Antibody Fv mutations against a plant ribulose-phosphate 3-epimerase

The surface this Fv covered on ribulose-phosphate 3-epimerase, a seed plant enzyme, was made of short helical stretches and their adjoining loops. It was largely polar, with glutamates, glutamines and lysines around a few nonpolar side chains. Nothing here was measured: every structure and every effect on binding came from computational prediction.

Target sequence: MGVTPKIAPSLLSSDFANLASEAKRMLDFGADWLHMDIMDGHFVPNLTIGAPVIESLRKHTKAYLDCHLLVTNPIDYVEPLGKAGASGFTFHVEVSKENWQELIQKIKLKGMRPGVALKPGTPIEEVYPLINSEHPVEMVLVMTVEPGFGGQKFMPEMMEKVRMLRNKYPSLDIEVDGGLGPSTIDVAASAECFGKSGEMLKNIAR

Starting Fv: VH: QVQLQQSDAELVKPGASVKISCKASGYTFTAFYIHWAKQKPEQGLEWIGYINPYDDTTKYNEKFKGKATLTADKSSSTAYMQLNSLTSEDSAVYFCKRSGYAHWGQGTTLTVSS VL: DIQMTQSPASLSVSVGETVTITCRASENVYGNLAWYQQKQGKSPQLLVYAASKLADGVPSRFSGSGSGTQYSLKINSLQSEDFGSYYCQHSNRNSSTFGGGTRLEIK

In silico complex, binder last:
């Protein structure tokens, strides 16, 4: 039983004009994955990066590119991100209830690992069908802040979702996203999940 | 268009072995499991196991461990099921099926007779 | 392993009647359940997937419902071509299980 803890810092607050050097620095300081937040301006108000940026970054690194799709229509991004060299494709359950079976299959067909994310207000039960199918998602991302903005406070009550997932699925990869730092990282570790500590990892690694 | 084409009917003697093939086309072979099921005349469907062609991992119904061996050949997009030490109880129609519910092979009739 | 209990095992009905077939899982299957029709000598044909989604080309007189451990297939206004065998199925990454089947016969 158990999973290997991983650190997946977010490049959301990085210097996008120097993304390759930002990525190298994070990897040099111990990052396992690079968390890439793709926002479309509709699921959340912010607009960030897309497939061309991922493709450019792939030319400079072999790292696992952990793409988090904060977008209203994730299926439209599968082919471009697969061609761009994304490693993981994590979509939100709130926008995939009618087509997640097709979405998972398309992600896998393009060589990416499917993951599912949920907002703080979304009950954990919404992801159970996606975990218990023939082709399940390989990871669940539990947001511990509201999506769209950096610098928000960690919501410790969201860790109950992580504990419920771990108790039910001992080998499931569980990622947490938002507000992680030295005072909160131990809470994530005690729930046997690997933490996403993007903003806090950058502070620690600097 | 997804297709699963199974090998022709087999007539074999007790104690022999047989290998049934399931050739897949119209999709990425390594992205989906291939399941196998047994159906004796006038009876229900019984799951034998599956193979994941991506990494050759298998899962078997405990009843069929030692009886059935599942393999896959990525280069030909073909899954195989070998049945060993055949008896009359192995006479049945055998189906392959892709994961994701909808896609079945046409069935292969196996008759074990002295 | 998840066990699937399907009932009834057989049913004798007339054209035009409405039929309900049930499938009970030994544990929650979260709607990951399919229904098949099988004619003698043929491969099973998908009717319903994800508990309630009708497969392409399947007449609207078929419907699936249920959640948790309890699932049903309903056939309204039976047609002569609807006689045959019906199976439910659940699969996950660890195993697959068919219900025992329901033979639907002309009364």
């Amino acid at each position: 039983m158990g999973v290997t803890p991983k650190i997946a810092p977010s490049l959301l607050s990085s210097d996008f004009a120097n993304l390759a050097s930002e990525a190298k620095r994070m990897l040099d300081f111990g990052a396992d994955w690079l968390h890439m937040d793709i926002m479309d301006g509709h699921f959340v108000p912010n607009l960030t990066i897309g497939a061309p940026v991922i493709e450019s970054l792939r030319k400079h690194t072999k790292a696992y590119l952990d793409c988090h799709l904060l977008v209203t229509n994730p299926i439209d991004y599968v082919e471009p991100l697969g061609k761009a060299g994304a490693s993981g494709f994590t979509f939100h359950v709130e926008v995939s209830k009618e087509n997640w079976q097709e979405l998972i299959q398309k992600i896998k067909l393009k060589g990416m690992r499917p993951g599912v994310a949920l907002k703080p207000g979304t009950p954990i039960e919404e992801v159970y069908p996606l975990i218990n199918s023939e082709h399940p998602v390989e990871m669940v991302l539990v947001m511990t802040v509201e999506p769209g903005f950096g610098g928000q406070k960690f919501m410790p009550e969201m860790m109950e979702k992580v504990r419920m997932l771990r108790n039910k699925y001992p080998s499931l990869d569980i990622e947490v996203d938002g507000g992680l730092g030295p005072s909160t990282i131990d809470v994530a570790a005690s729930a046997e999940c690997f933490g996403k500590s993007g903003e806090m990892l950058k502070n620690i690694a600097r | 268009q997804v297709q699963l084409q199974q090998s022709d009917a087999e007539l074999v003697k007790p104690g022999a072995s047989v290998k049934i093939s399931c050739k897949a086309s119209g999709y990425t072979f390594t992205a989906f499991y291939i399941h196998w099921a047994k159906q004796k005349p006038e009876q229900g469907l019984e799951w034998i196991g599956y193979i994941n062609p991506y990494d050759d991992t298998t899962k078997y119904n405990e009843k069929f461990k030692g009886k059935a061996t599942l393999t896959a050949d990525k280069s030909s997009s073909t899954a195989y099921m070998q049945l060993n030490s055949l008896t009359s109880e192995d006479s049945a129609v055998y189906f392959c099926k892709r994961s994701g519910y909808a896609h079945w092979g046409q069935g292969t009739t196996l008759t074990v007779s002295s | 392993d998840i066990q699937m209990t399907q009932s009834p095992a057989s049913l004798s009905v007339s054209v035009g009647e409405t039929v309900t077939i049930t499938c009970r899982a030994s544990e929650n299957v979260y709607g990951n359940l399919a229904w098949y029709q099988q004619k003698q000598g043929k491969s099973p044909q998908l009717l319903v997937y994800a508990a309630s989604k009708l497969a392409d080309g399947v007449p609207s007189r078929f419907s699936g419902s249920g959640s948790g451990t309890q699932y049903s297939l309903k056939i309204n206004s039976l047609q002569s071509e609807d006689f045959g065998s019906y199976y439910c199925q659940h699969s996950n990454r660890n195993s697959s299980t068919f219900g025992g089947g329901t033979r639907l016969e002309i009364k």

Numbering runs sequentially along each chain, not by an antibody scheme. Antibody residues are labelled heavy-chain or light-chain, and the residues they contact are the target's.

At the start, heavy-chain T28, A31 and F32 lay against the helix bearing target Q105 and L109. Heavy-chain Y33, H35, S99 and G100, with light-chain S91 and R93, surrounded the target loop from E134 to P136. Light-chain Y30 and N32 covered the patch around target P129 and N132, and light-chain K53 reached target E98 and Q101. Each step was built on the running best and compared with it.

1. With heavy-chain A31P and G100A in place, predicted binding rose. In CDR-H1, proline kept alanine's packing against target L109. In CDR-H3, the new alanine packed against target Q105 and gave up glycine's backbone hydrogen bond to E134. Heavy-chain Y33 gained packing on E134 and heavy-chain Y101 a hydrogen bond to the E102 backbone, while light-chain S91 lost its hydrogen bond to E134. Both mutations restrict backbone motion and may have steadied the loops, though neither can be credited alone. The pair became the running best.

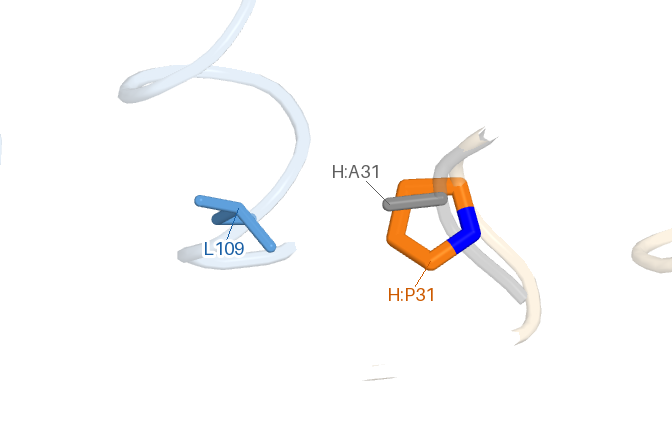
Heavy-chain A31P beside target L109, with the old side chain in gray, the new one in orange and the target in blue. Here and below, any dashes link polar atoms that lie close in one sampled model; the text counts only contacts that most of the models share.

2. The predicted effect of light-chain K53R and S91N was strongly detrimental. The CDR-L2 lysine had packed on target E98 and hydrogen-bonded to its backbone, and the CDR-L3 serine had packed on E134. The variant could not be placed reliably on the target. Arginine keeps the charge and asparagine stays polar, but both are bulkier, so crowding at either site was possible.

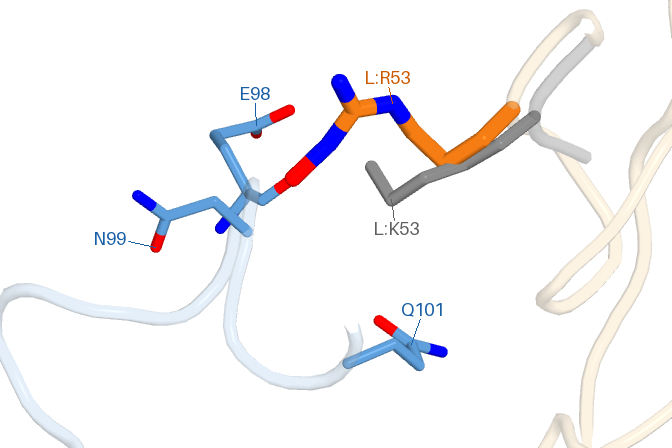
Light-chain K53R with target E98, N99 and Q101.

3. Heavy-chain S99K was predicted to fall far short of the running best. This CDR-H3 serine had nestled against target E134 and H135, hydrogen-bonding to the histidine. With lysine, no dependable complex emerged. A positive charge beside a glutamate looks attractive, but there was probably no room for the long side chain.

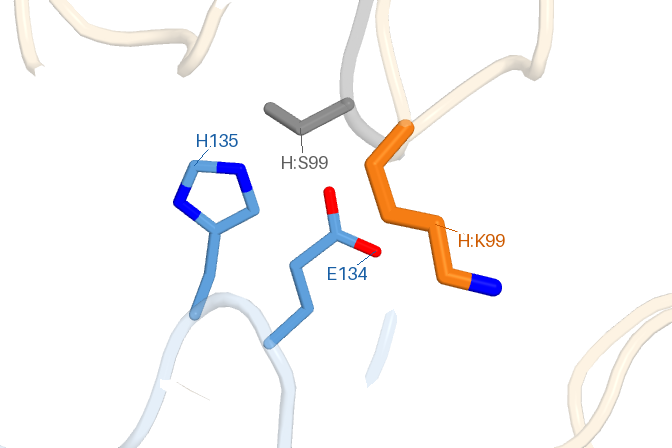
Heavy-chain S99K laid onto the earlier pose, with target E134 and H135.

4. With heavy-chain T28S, computed binding fell. Threonine in CDR-H1 had packed against target L109, whereas serine only grazed it. The two differ by one methyl group, which likely supplied the nonpolar contact with the leucine.

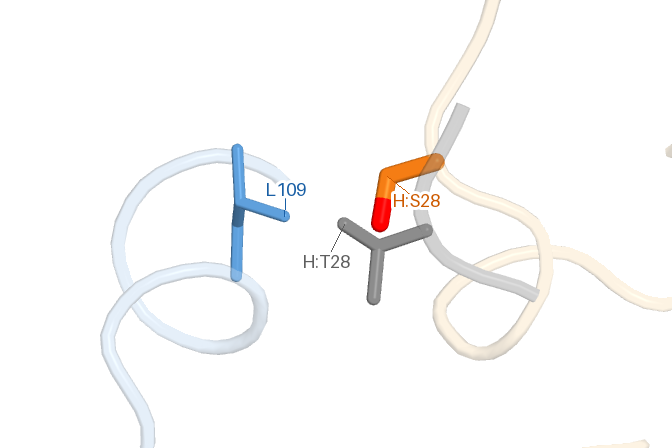
Heavy-chain T28S beside target L109.

5. The modelled effect of heavy-chain Y101P and light-chain R93K was about neutral. The CDR-H3 tyrosine had packed on target E102 and hydrogen-bonded to its backbone, while proline made no lasting contact. Lysine in CDR-L3 rested on target P136 as arginine had. Heavy-chain A100 picked up a backbone hydrogen bond to E134, and light-chain N32 lost its bond to the P129 backbone. Gains and losses may have cancelled, and the running best stayed.

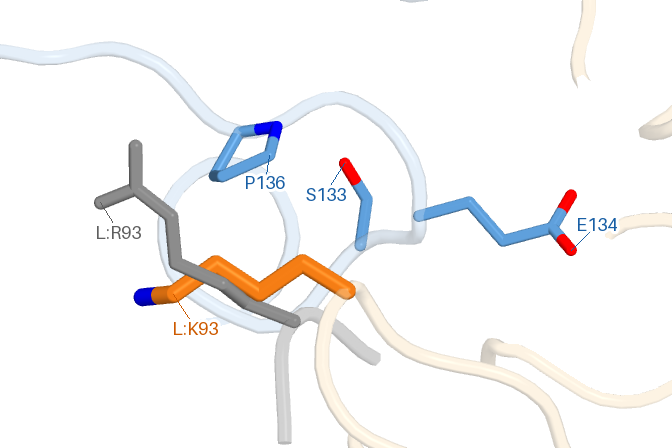
Light-chain R93K with target S133, E134 and P136.

6. Against the running best, heavy-chain F32S and Y33R were predicted to do far worse. These CDR-H1 rings had packed on target Q105 and on E134 and H135, respectively. Without them, the prediction found no convincing binding mode. Losing two broad packing surfaces was a plausible cause, though the blame could not be divided.

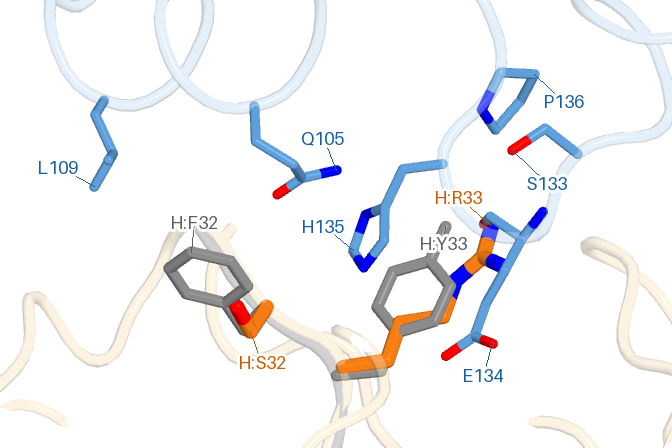
Heavy-chain F32S and Y33R laid onto the earlier pose, with target Q105, L109, E134 and H135.

7. With heavy-chain F32G and light-chain Y30R, predicted binding dropped sharply. The phenylalanine had covered target Q105. The CDR-L1 tyrosine had packed on Y128, P129 and N132 and hydrogen-bonded to K168. The variant had no trustworthy placement. Glycine offers no side chain for packing, and arginine would bring like charge near K168, so either could have hurt.

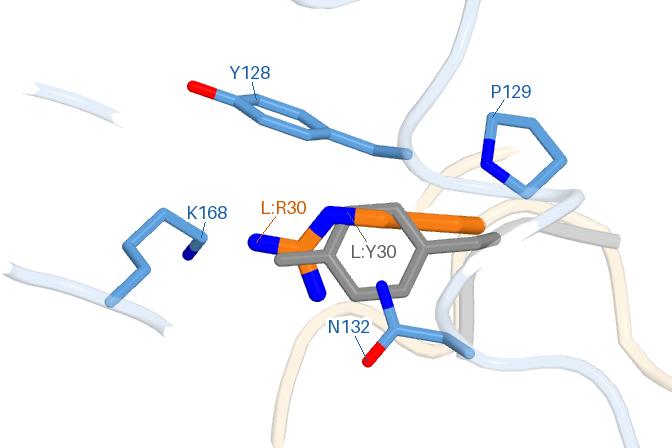
Light-chain Y30R laid onto the earlier pose, with target Y128, P129, N132 and K168.

8. The computed effect of heavy-chain P31L was severely detrimental. Proline had packed on target L109, but leucine held no consistent contact and the Fv shifted. Heavy-chain S99 lost its packing on E134, heavy-chain Y101 its bond to the E102 backbone, and light-chain Y30 its packing on P129. A compact residue seemed to matter more here than added hydrophobic surface.

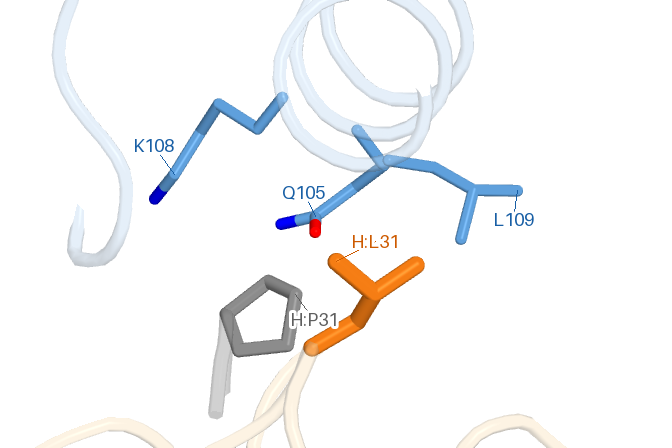
Heavy-chain P31L with target Q105, K108 and L109.

9. Light-chain N32E and N92Y were predicted to underperform the running best. The CDR-L1 asparagine had hydrogen-bonded to the backbone of target P129 and N132 and packed on S133. Glutamate instead formed a salt bridge with K168, with the Fv bound differently. In CDR-L3, position 92 went from brushing target N132, S133 and E134 to no stable contact. Glutamate cannot donate hydrogen bonds as an amide does, and the salt bridge apparently did not make up for the pair's losses.

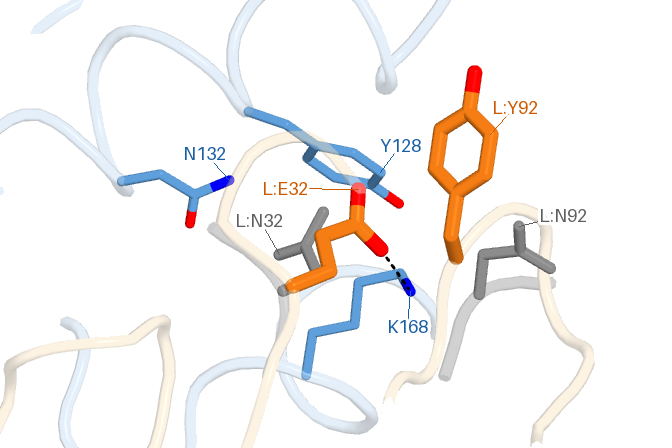
Light-chain N32E and N92Y with target Y128, N132 and K168, the old binder laid onto the new pose.

10. With heavy-chain Y101W, modelled binding stayed about level. Tryptophan spread across target Q101, E102 and Q105 but lacked tyrosine's hydrogen bond to the E102 backbone. Since proline had also been tolerated in step 5, this position probably contributed little. The mutation was not kept.

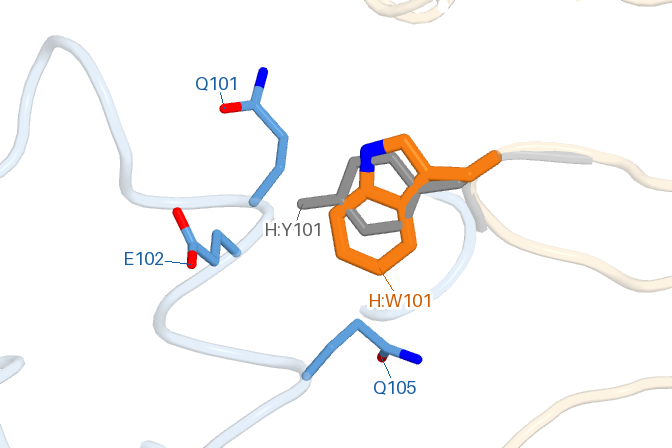
Heavy-chain Y101W with target Q101, E102 and Q105.

11. The effect of heavy-chain Y33S on predicted binding was heavily unfavorable. Tyrosine had packed on target E134 and H135, while serine scarcely reached H135. Heavy-chain Y101 also lost its bond to the E102 backbone. This single mutation suggested that the ring was a main support for the target loop, one a hydroxyl alone could not replace.

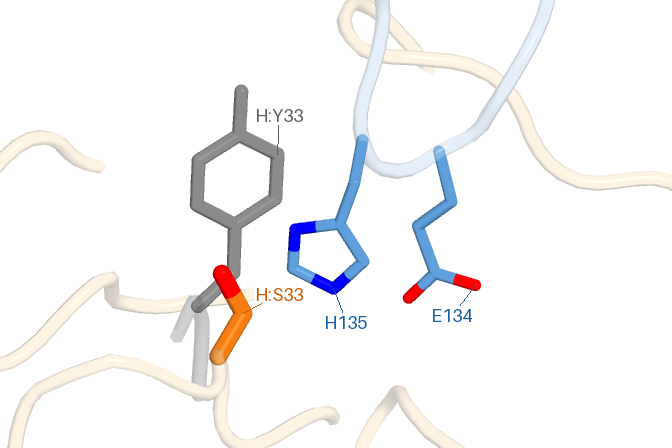
Heavy-chain Y33S with target E134 and H135.

12. Heavy-chain F32Y was predicted to outperform the running best. Both rings packed on target Q105, so the contacts did not explain the gain. Tyrosine keeps the flat face and adds a hydroxyl, which may suit these polar surroundings. It was carried forward into the running best.

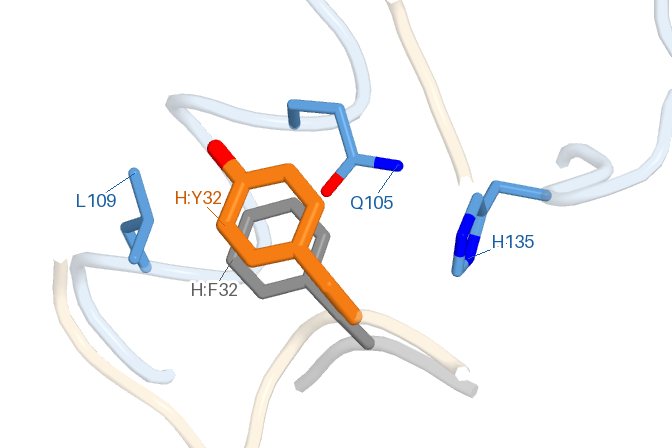
Heavy-chain F32Y with target Q105, L109 and H135.

13. With light-chain N32P and S91G, computed binding fell steeply. Asparagine had bonded to the backbone of target P129 and N132, and serine had packed on E134. No reliable complex was obtained. Proline cannot donate those hydrogen bonds and glycine removes the serine side chain, while either could also have reshaped its loop.

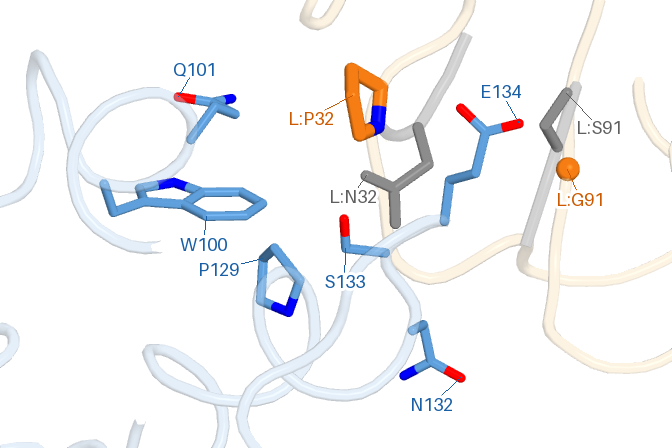
Light-chain N32P and S91G laid onto the earlier pose, with target P129, N132, S133 and E134.

14. The predicted effect of heavy-chain S99N was very detrimental. Serine had packed on target E134 and hydrogen-bonded to H135, and with asparagine the Fv found no credible position. Together with the lysine in step 3, this pointed to a tight space where even a modestly larger polar residue did not fit.

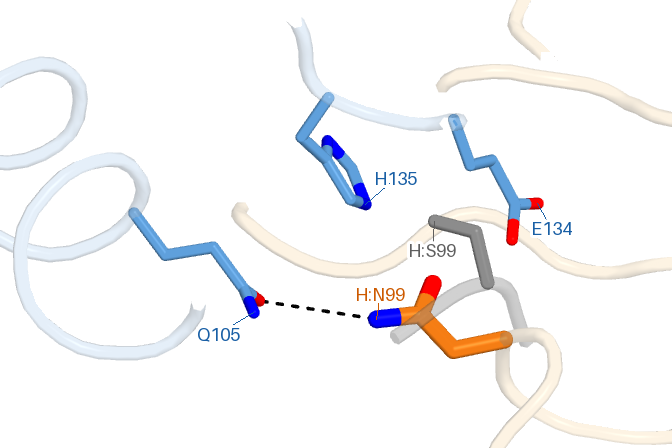
Heavy-chain S99N with target Q105, E134 and H135.

15. Heavy-chain Y33W and light-chain K53Y were predicted to trail the running best by a wide margin. The tyrosine had packed on target E134 and H135 and bonded to the E134 backbone. The lysine had hydrogen-bonded to Q101 and the E98 backbone. The variant's placement was too uncertain to read contacts from. Tryptophan adds bulk and drops the hydroxyl, while replacing lysine removes a positive charge near E98, and either might have been responsible.

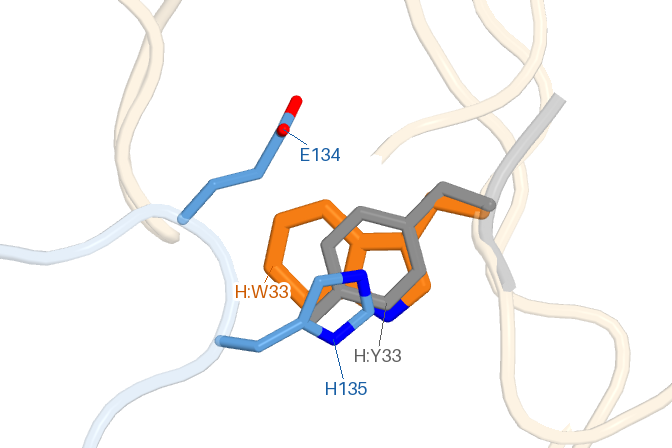
Heavy-chain Y33W laid onto the earlier pose, with target E134 and H135.

16. With heavy-chain P31M, predicted binding declined. Methionine kept proline's packing on target L109, added K108 and made a backbone hydrogen bond to Q105, while light-chain K53 gained a bond to the K97 backbone. However, heavy-chain S99 lost packing on E134, heavy-chain A100 on Q105, and light-chain Y30 on P129. As with leucine, a larger residue here seemed to loosen the fit elsewhere.

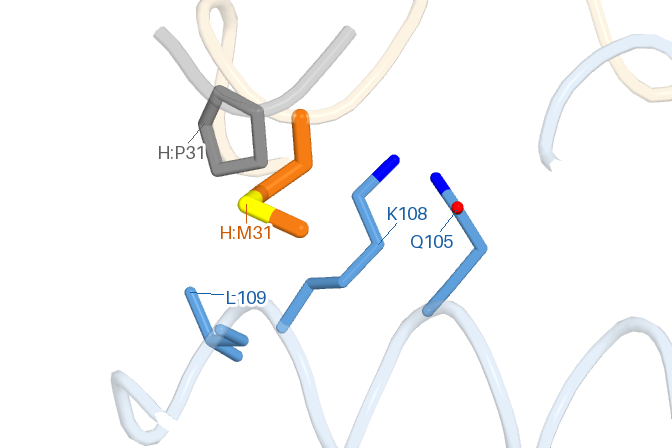
Heavy-chain P31M with target Q105, K108 and L109.

The overall best was the design from step 12, carrying heavy-chain A31P, F32Y and G100A with the light chain unchanged. It was predicted to bind far better than the starting Fv, with moderate confidence in the modelled interface.

Final Fv: VH: QVQLQQSDAELVKPGASVKISCKASGYTFTPYYIHWAKQKPEQGLEWIGYINPYDDTTKYNEKFKGKATLTADKSSSTAYMQLNSLTSEDSAVYFCKRSAYAHWGQGTTLTVSS VL: DIQMTQSPASLSVSVGETVTITCRASENVYGNLAWYQQKQGKSPQLLVYAASKLADGVPSRFSGSGSGTQYSLKINSLQSEDFGSYYCQHSNRNSSTFGGGTRLEIK

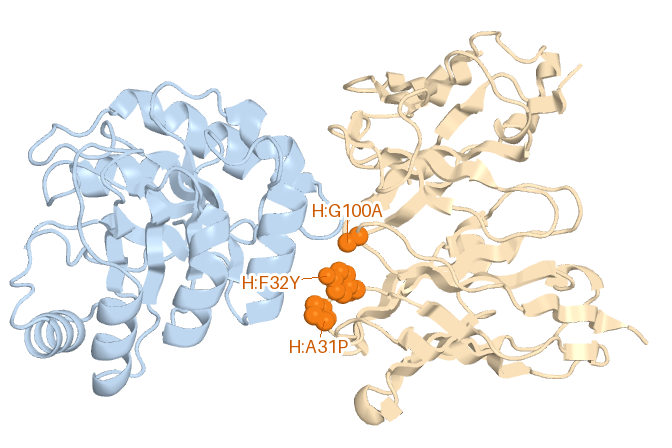
The final complex, with the target in pale blue, the Fv in pale orange and the side chains that differ from the start as orange spheres.

The predictions favored a close fit around target E134 and H135, with tyrosine at heavy-chain 33 and a small serine at heavy-chain 99. Heavy-chain H35 also hydrogen-bonded to E134 but was never varied. Along the helix bearing target Q105 and L109, they favored threonine at heavy-chain 28, tyrosine at 32, and compact proline at 31 paired with alanine at 100. Heavy-chain 101 was permissive, and light-chain 93 appeared to accept either lysine or arginine.

On the light chain, the favored designs kept the Y30 ring over target P129, the N32 amide against the target backbone, K53 near target E98 and a small S91 by target E134, although these were only changed in pairs. The predictions argued against enlarging heavy-chain 31 or 99, stripping out the interface's CDR-H1 and CDR-L1 rings, and adding a charge just because an opposite one lay nearby.